Reshaping a nanobody against an EF-Tu-like domain

The starting design is a nanobody that brings all three CDR loops against the strands and neighboring loops of its target, a translation elongation factor EF-Tu-like domain-containing protein.

Target: MAEEEVGHITHFFPKISVAVIEVTAGTLKVGETIRIKGHTSDLTQTVDSLQQEHQQVAELKTGASGGLKVKEHVREGDKVFRVLEGS

Starting nanobody: QVQLVESGGGLVQAGGSLRLSCAASGSISNLLSEGWYRQAPGKQRELVATIFSSGITVYADSVKGRFTISRDNAKNTVYLQMNSLKPEDTAVYYCRHVLPRDDGLYYYWGQGTQVTVSS

Predicted structure:
Amino acid sequence: MAEEEVGHITHFFPKISVAVIEVTAGTLKVGETIRIKGHTSDLTQTVDSLQQEHQQVAELKTGASGGLKVKEHVREGDKVFRVLEGS
Amino acid sequence: QVQLVESGGGLVQAGGSLRLSCAASGSISNLLSEGWYRQAPGKQRELVATIFSSGITVYADSVKGRFTISRDNAKNTVYLQMNSLKPEDTAVYYCRHVLPRDDGLYYYWGQGTQVTVSS
Repeated sequence: MAEEEVGHITHFFPKISVAVIEVTAGTLKVGETIRIKGHTSDLTQTVDSLQQEHQQVAELKTGASGGLKVKEHVREGDKVFRVLEGS
Repeated sequence: QVQLVESGGGLVQAGGSLRLSCAASGSISNLLSEGWYRQAPGKQRELVATIFSSGITVYADSVKGRFTISRDNAKNTVYLQMNSLKPEDTAVYYCRHVLPRDDGLYYYWGQGTQVTVSS
């Protein structure tokens, strides 16, 4: 089971359940499985929605800051990993 | 309520250096990231460098090792030091800031500064 770090969380909007992700390596795409890990967080989910500049986007490239819909509360500093396919 | 003003562009010979500045004014507390992008005629705007609030920096492969992004918090200014310039670096350079507000994430862009590198 391999994971690849793609970024980290810098802000959370609780009313809309959106986290701000900063992508530091690779590309984050809608449809991928991610894991968000921190001191109080360990959340695995599919990327259902990404937003940039008030628009839905299919991906966030390295260097981007964008909105990521999350199923649970996440915190600033949580690391985000793309879960690589494997058995 | 955020204005970004780039400066420091100009004409320089290949191998030379320039330092771009992006001064921010307005409601700029809690900046999440600051970045430089560039657009050459007939091409799409592309990332050059980003500095995140965490201090992590990211560079495009084409500029890595030649360009350095930095921030002066006292002046609310982000810099791009461009060394070993090539004609391929010729473009309009834009700064971009990302901030959270109560109702979502906001992106602010400067007007751009021209950089021209002659052979």

Numbering runs sequentially along each chain. In CDR1, Leu32 rests on target Val20 and Ser33 hydrogen-bonds to target Ser65. CDR2 covers the target around Glu22, Thr24 and Gly63, while CDR3 reaches its His11, Phe13, Gln52 and Glu53. All structures and binding effects here are computed and would need confirming by experiment. Each variant is built from the baseline, the best design so far.

1. Q: With asparagine in place of Leu32 and leucine in place of Ser33, both in CDR1, is the predicted binder stronger or weaker? A: Far weaker. No reliable pose emerges. Losing the nonpolar contact with target Val20, the hydrogen bond to target Ser65, or both could be responsible.

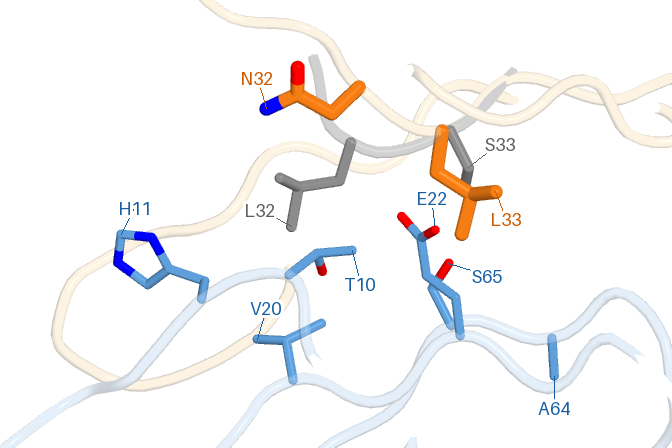
Asn32 and Leu33 overlaid on the earlier pose near target Val20 and Ser65, with old side chains gray, new ones orange and target residues blue. Here and below, any dashes link polar atoms that lie close in one sampled model; the discussion ignores those that don't recur across predictions.

2. Q: Is the prediction better, worse or a tie with aspartate in place of Phe52 (CDR2) and alanine in place of Gly104 (CDR3)? A: Better. Phe52 lay across target Glu22, Val23, Thr24 and Gly63. Asp52 keeps the Glu22 contact and hydrogen-bonds to target His8, while binder Ser33 switches from Ser65 to Glu22. Ala104 only grazes the target, so the new polar network is the likelier cause. Both substitutions enter the baseline.

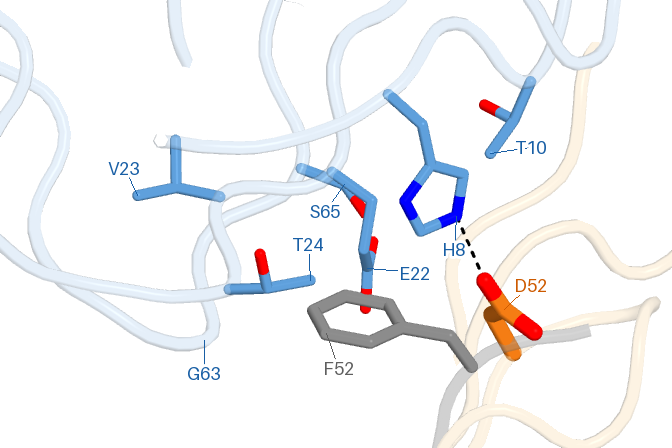
Aspartate in place of Phe52, near target His8, Glu22 and Thr24.

3. Q: What happens to predicted affinity with proline in place of Ser33 and glutamine in place of CDR3's Leu105? A: It falls sharply, and the complex has no dependable pose. Proline cannot donate a hydrogen bond to target Glu22, and glutamine brings a polar group to where leucine covered target Phe13, Val20 and Gly66.

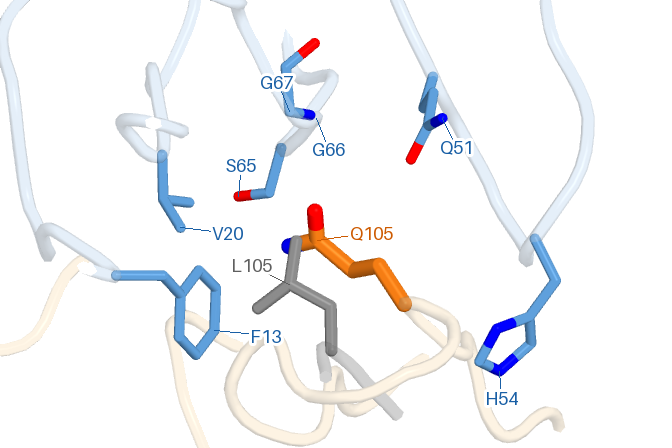
Gln105 overlaid on the earlier pose, near target Phe13, Val20 and Gly66.

4. Q: Do arginine in place of Ser53 (CDR2) and alanine in place of Pro100 (CDR3) make a better or worse predicted binder? A: A better one. Ser53 had no consistent partner, but arginine reaches target Glu76 for a salt bridge and hydrogen-bonds to the target's Thr10 backbone. Ala100 retains proline's contacts with target His11 and Phe13. The added reach plausibly explains the gain, and both substitutions are kept.

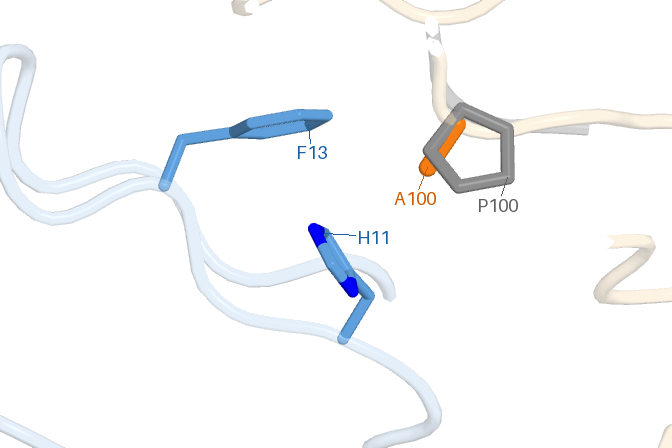
Alanine in place of Pro100, beside target His11 and Phe13.

5. Q: Do serine in place of Leu32 and methionine in place of CDR3's Asp102 improve the modelled fit? A: No, predicted binding worsens greatly. Ser32 trades packing on target His11 and Val20 for hydrogen bonds to Thr10 and Glu22, and binder Ser33 loses its own Glu22 bond. Position 102 only brushes target Phe13 either way, which points toward the missing leucine.

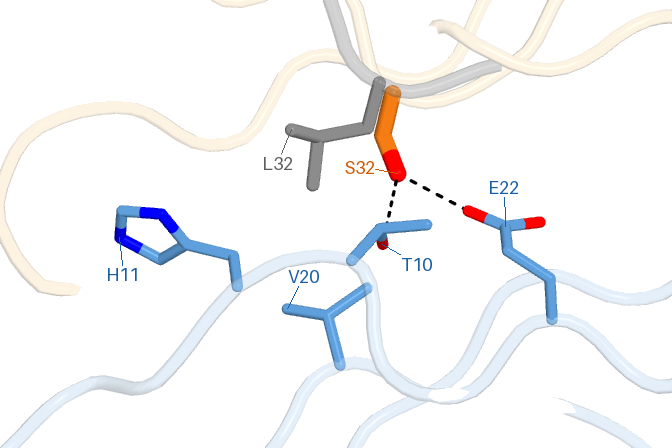
Serine in place of Leu32, among target Thr10, His11, Val20 and Glu22.

6. Q: With tyrosine in place of both Ser33 and CDR2's Ile56, is the predicted binder stronger or weaker? A: Much weaker, with no trustworthy pose. Serine bonded to target Glu22 and isoleucine sat against target His8. Large rings may not fit one or both sites.

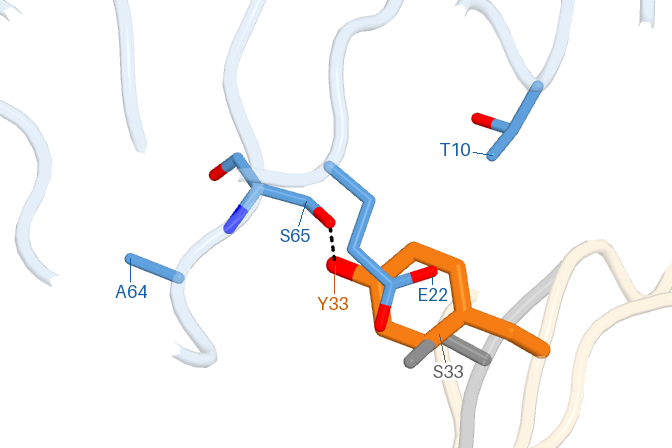
Tyrosine in place of Ser33, near target Glu22 and Ser65.

7. Q: Is the prediction better, worse or a tie with lysine in place of Leu32 and glutamine in place of CDR3's Asp103? A: Worse. Lys32 bonds to target Thr10 and His11 but leaves Val20. It pairs with target Glu76 while binder Arg53 loses that salt bridge, suggesting competition. Gln103 still touches target Lys15, without aspartate's charge pairing.

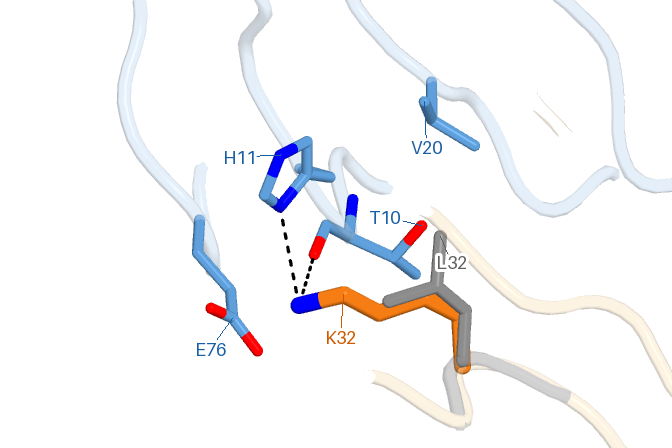
Lysine in place of Leu32, near target Thr10, His11, Val20 and Glu76.

8. Q: What happens to predicted affinity with asparagine in place of Val98 and methionine in place of Asp103, both in CDR3? A: It drops steeply. Asn98 hydrogen-bonds to target Ser65, where valine packed, and Met103 lies against target Lys15 with no salt bridge. Binder Leu105 also leaves Phe13. The new bond may not repay the cost of shielding a polar group from water.

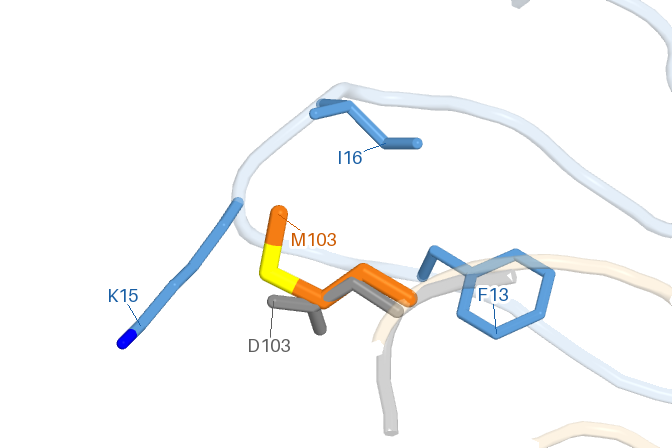
Methionine in place of Asp103, near target Phe13, Lys15 and Ile16.

9. Q: Do threonine in place of Asn30 (CDR1) and leucine in place of Tyr107 (CDR3) make a better or worse predicted binder? A: A worse one. Position 30 stays peripheral. Leu107 still meets target Gln52 and Glu53, adding a backbone-mediated bond to the latter, but loses tyrosine's hydrogen bond to the Ser65 backbone. Binder Asp52 also sits close to the like-charged Glu22, which may contribute.

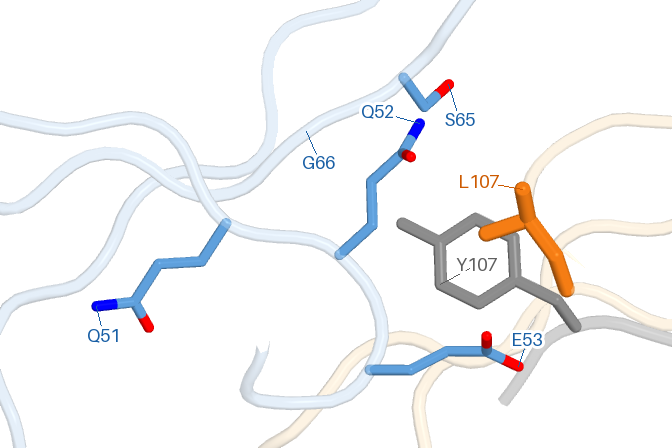
Leucine in place of Tyr107, near target Gln52, Glu53 and Ser65.

10. Q: Do asparagine in place of Ser33 and leucine in place of CDR2's Ser54 improve the modelled fit? A: Yes, predicted binding improves. Asn33 preserves the hydrogen bond to target Glu22 and adds packing against it. Ser54 scarcely reached target Glu76, whereas leucine rests on both Glu76 and His8. Binder Asp52 and Arg53 now also lie against Thr10, suggesting a snugger fit. Both substitutions join the baseline.

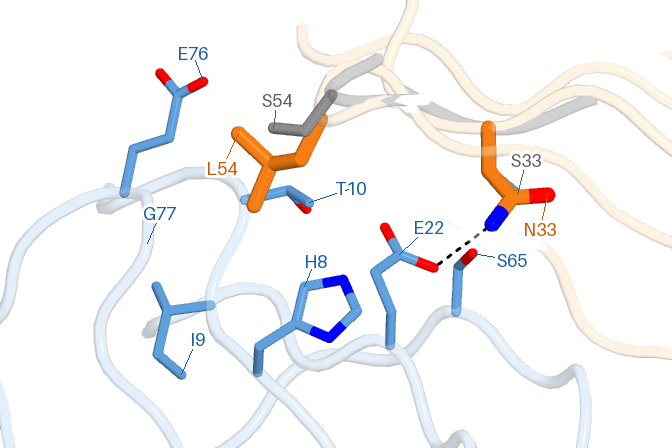
Leu54 and Asn33 in place of serines, near target His8, Glu22 and Glu76.

11. Q: With alanine in place of Asn33 and phenylalanine in place of Asp52, is the predicted binder stronger or weaker? A: Weaker. The ring regains target Thr24 and Gly63, but the hydrogen bonds from position 52 to His8 and from position 33 to Glu22 both vanish. Extra nonpolar contact apparently cannot replace them.

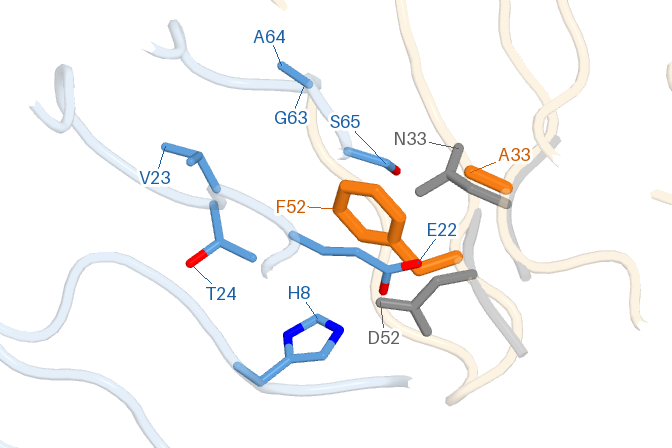
Phe52 and Ala33 in place of aspartate and asparagine, near target His8, Glu22 and Thr24.

12. Q: Is the prediction better, worse or a tie with proline in place of Ala104 and leucine in place of Tyr107? A: Worse. Like alanine, Pro104 only skims the target. Leu107 retains target Glu53 but gives up Gln52 and the Ser65 bond, and binder Leu105 slips off Phe13. CDR3 may be less well seated.

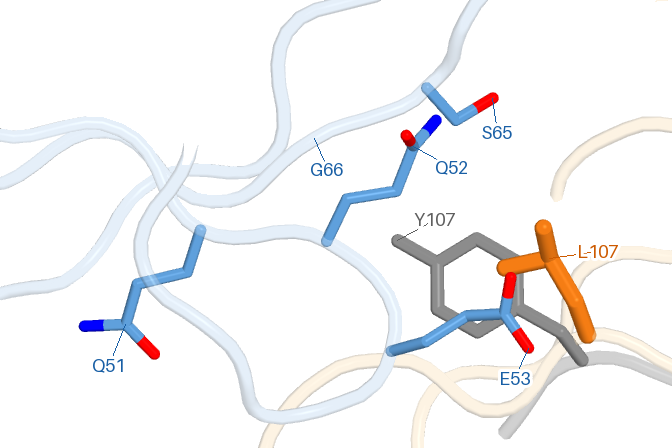
Leucine in place of Tyr107, beside target Gln52, Glu53 and Ser65.

13. Q: What happens to predicted affinity with threonine in place of Arg53 and methionine in place of Asp103? A: It holds about steady, so the baseline stays. The salt bridges to target Glu76 and Lys15 both disappear. Thr53 still touches target Thr10, and Met103 spreads over Lys15 and Ile16. That packing may compensate, but neither bridge looks essential here.

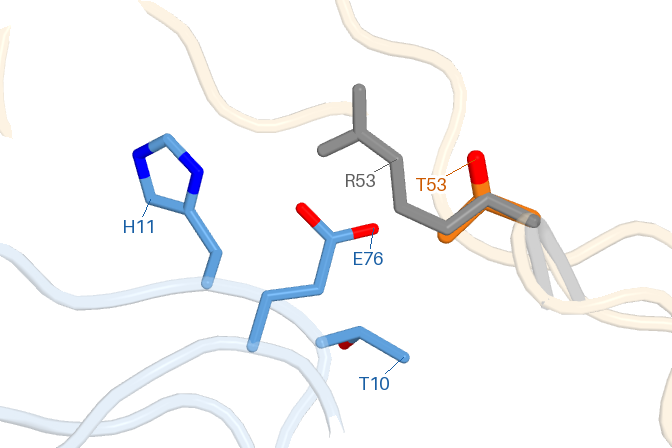
Threonine in place of Arg53, near target Thr10, His11 and Glu76.

14. Q: Do glutamine in place of Asn30 and isoleucine in place of Leu105 make a better or worse predicted binder? A: Neither; it stays comparable and is not adopted. Gln30 remains marginal. Ile105 keeps target Phe13, Val20 and Gly66 and adds Gln52, Ser65 and a backbone bond with Glu53. Losses elsewhere, including the bond from framework Tyr37 to target Gly63, may cancel these gains.

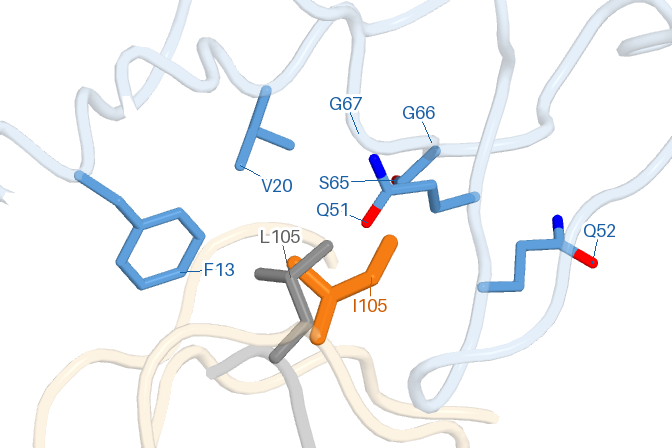
Isoleucine in place of Leu105, near target Phe13, Val20 and Gly66.

15. Q: Do threonine in place of Asn33 and leucine in place of Tyr107 improve the modelled fit? A: No, predicted binding worsens. Thr33 reproduces asparagine's contacts with target Glu22, although binder Asp52 loses its own. Leu107 again forfeits target Gln52 and the Ser65 bond, making it the likelier cause.

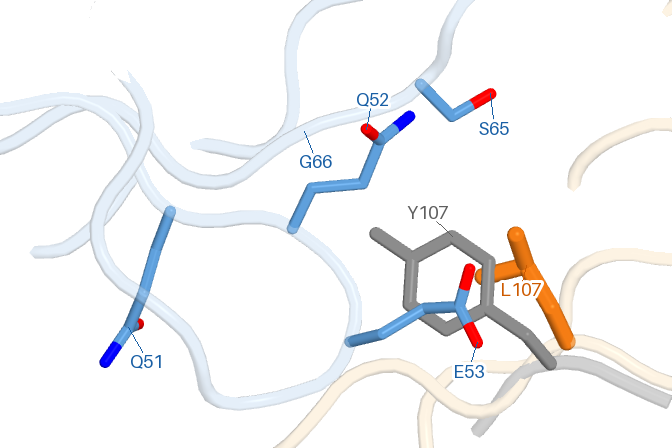
Leucine in place of Tyr107, with target Gln52, Glu53 and Ser65.

16. Q: With isoleucine in place of Asp102 and leucine in place of Tyr107, is the predicted binder stronger or weaker? A: Neither; it is roughly equivalent, and the baseline stands. Position 102 still only brushes target Phe13. Leu107 lacks the Ser65 bond but holds target Gln52 and Glu53, and both it and binder Leu105 bond to Glu53 through their backbones. That may offset the loss, though the contacts do not fully explain the tie.

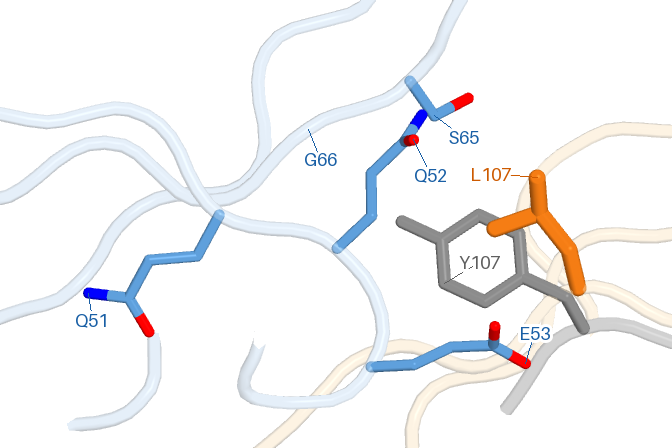
Leucine in place of Tyr107, next to target Gln52, Glu53 and Ser65.

The best design is variant 10, which carries Asn33, Asp52, Arg53, Leu54, Ala100 and Ala104. It has a confidently modelled interface and is predicted to bind far better than the start.

Final nanobody: QVQLVESGGGLVQAGGSLRLSCAASGSISNLLNEGWYRQAPGKQRELVATIDRLGITVYADSVKGRFTISRDNAKNTVYLQMNSLKPEDTAVYYCRHVLARDDALYYYWGQGTQVTVSS

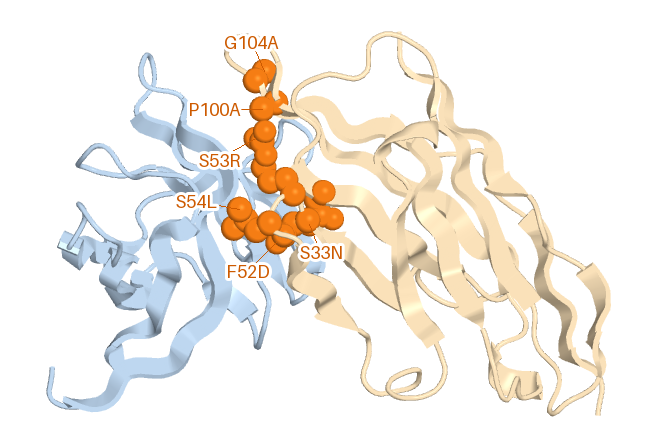
The final complex, with the target pale blue, the binder pale orange and side chains that differ from the start as orange spheres.

What does this target want? Because the substitutions came in pairs, each preference is an inference. The predictions favor nonpolar cover for the target's His11, Phe13 and Val20, supplied by binder Leu32, Ala100 and leucine or isoleucine at 105, with Val98 against target Ser65. They also favor a compact hydrogen-bond donor at 33 facing target Glu22, aspartate at 52 for target His8, and leucine at 54 across His8 and Glu76.

Arg53 and Asp103 complement target Glu76 and Lys15, though their charges appear replaceable. Tyrosine remains the safer choice at 107, where it bonds to the target's Ser65 backbone and leucine at best ties. The predictions argue against polar replacements for Leu32, Val98 or Leu105, and against bulky residues, proline or alanine at 33.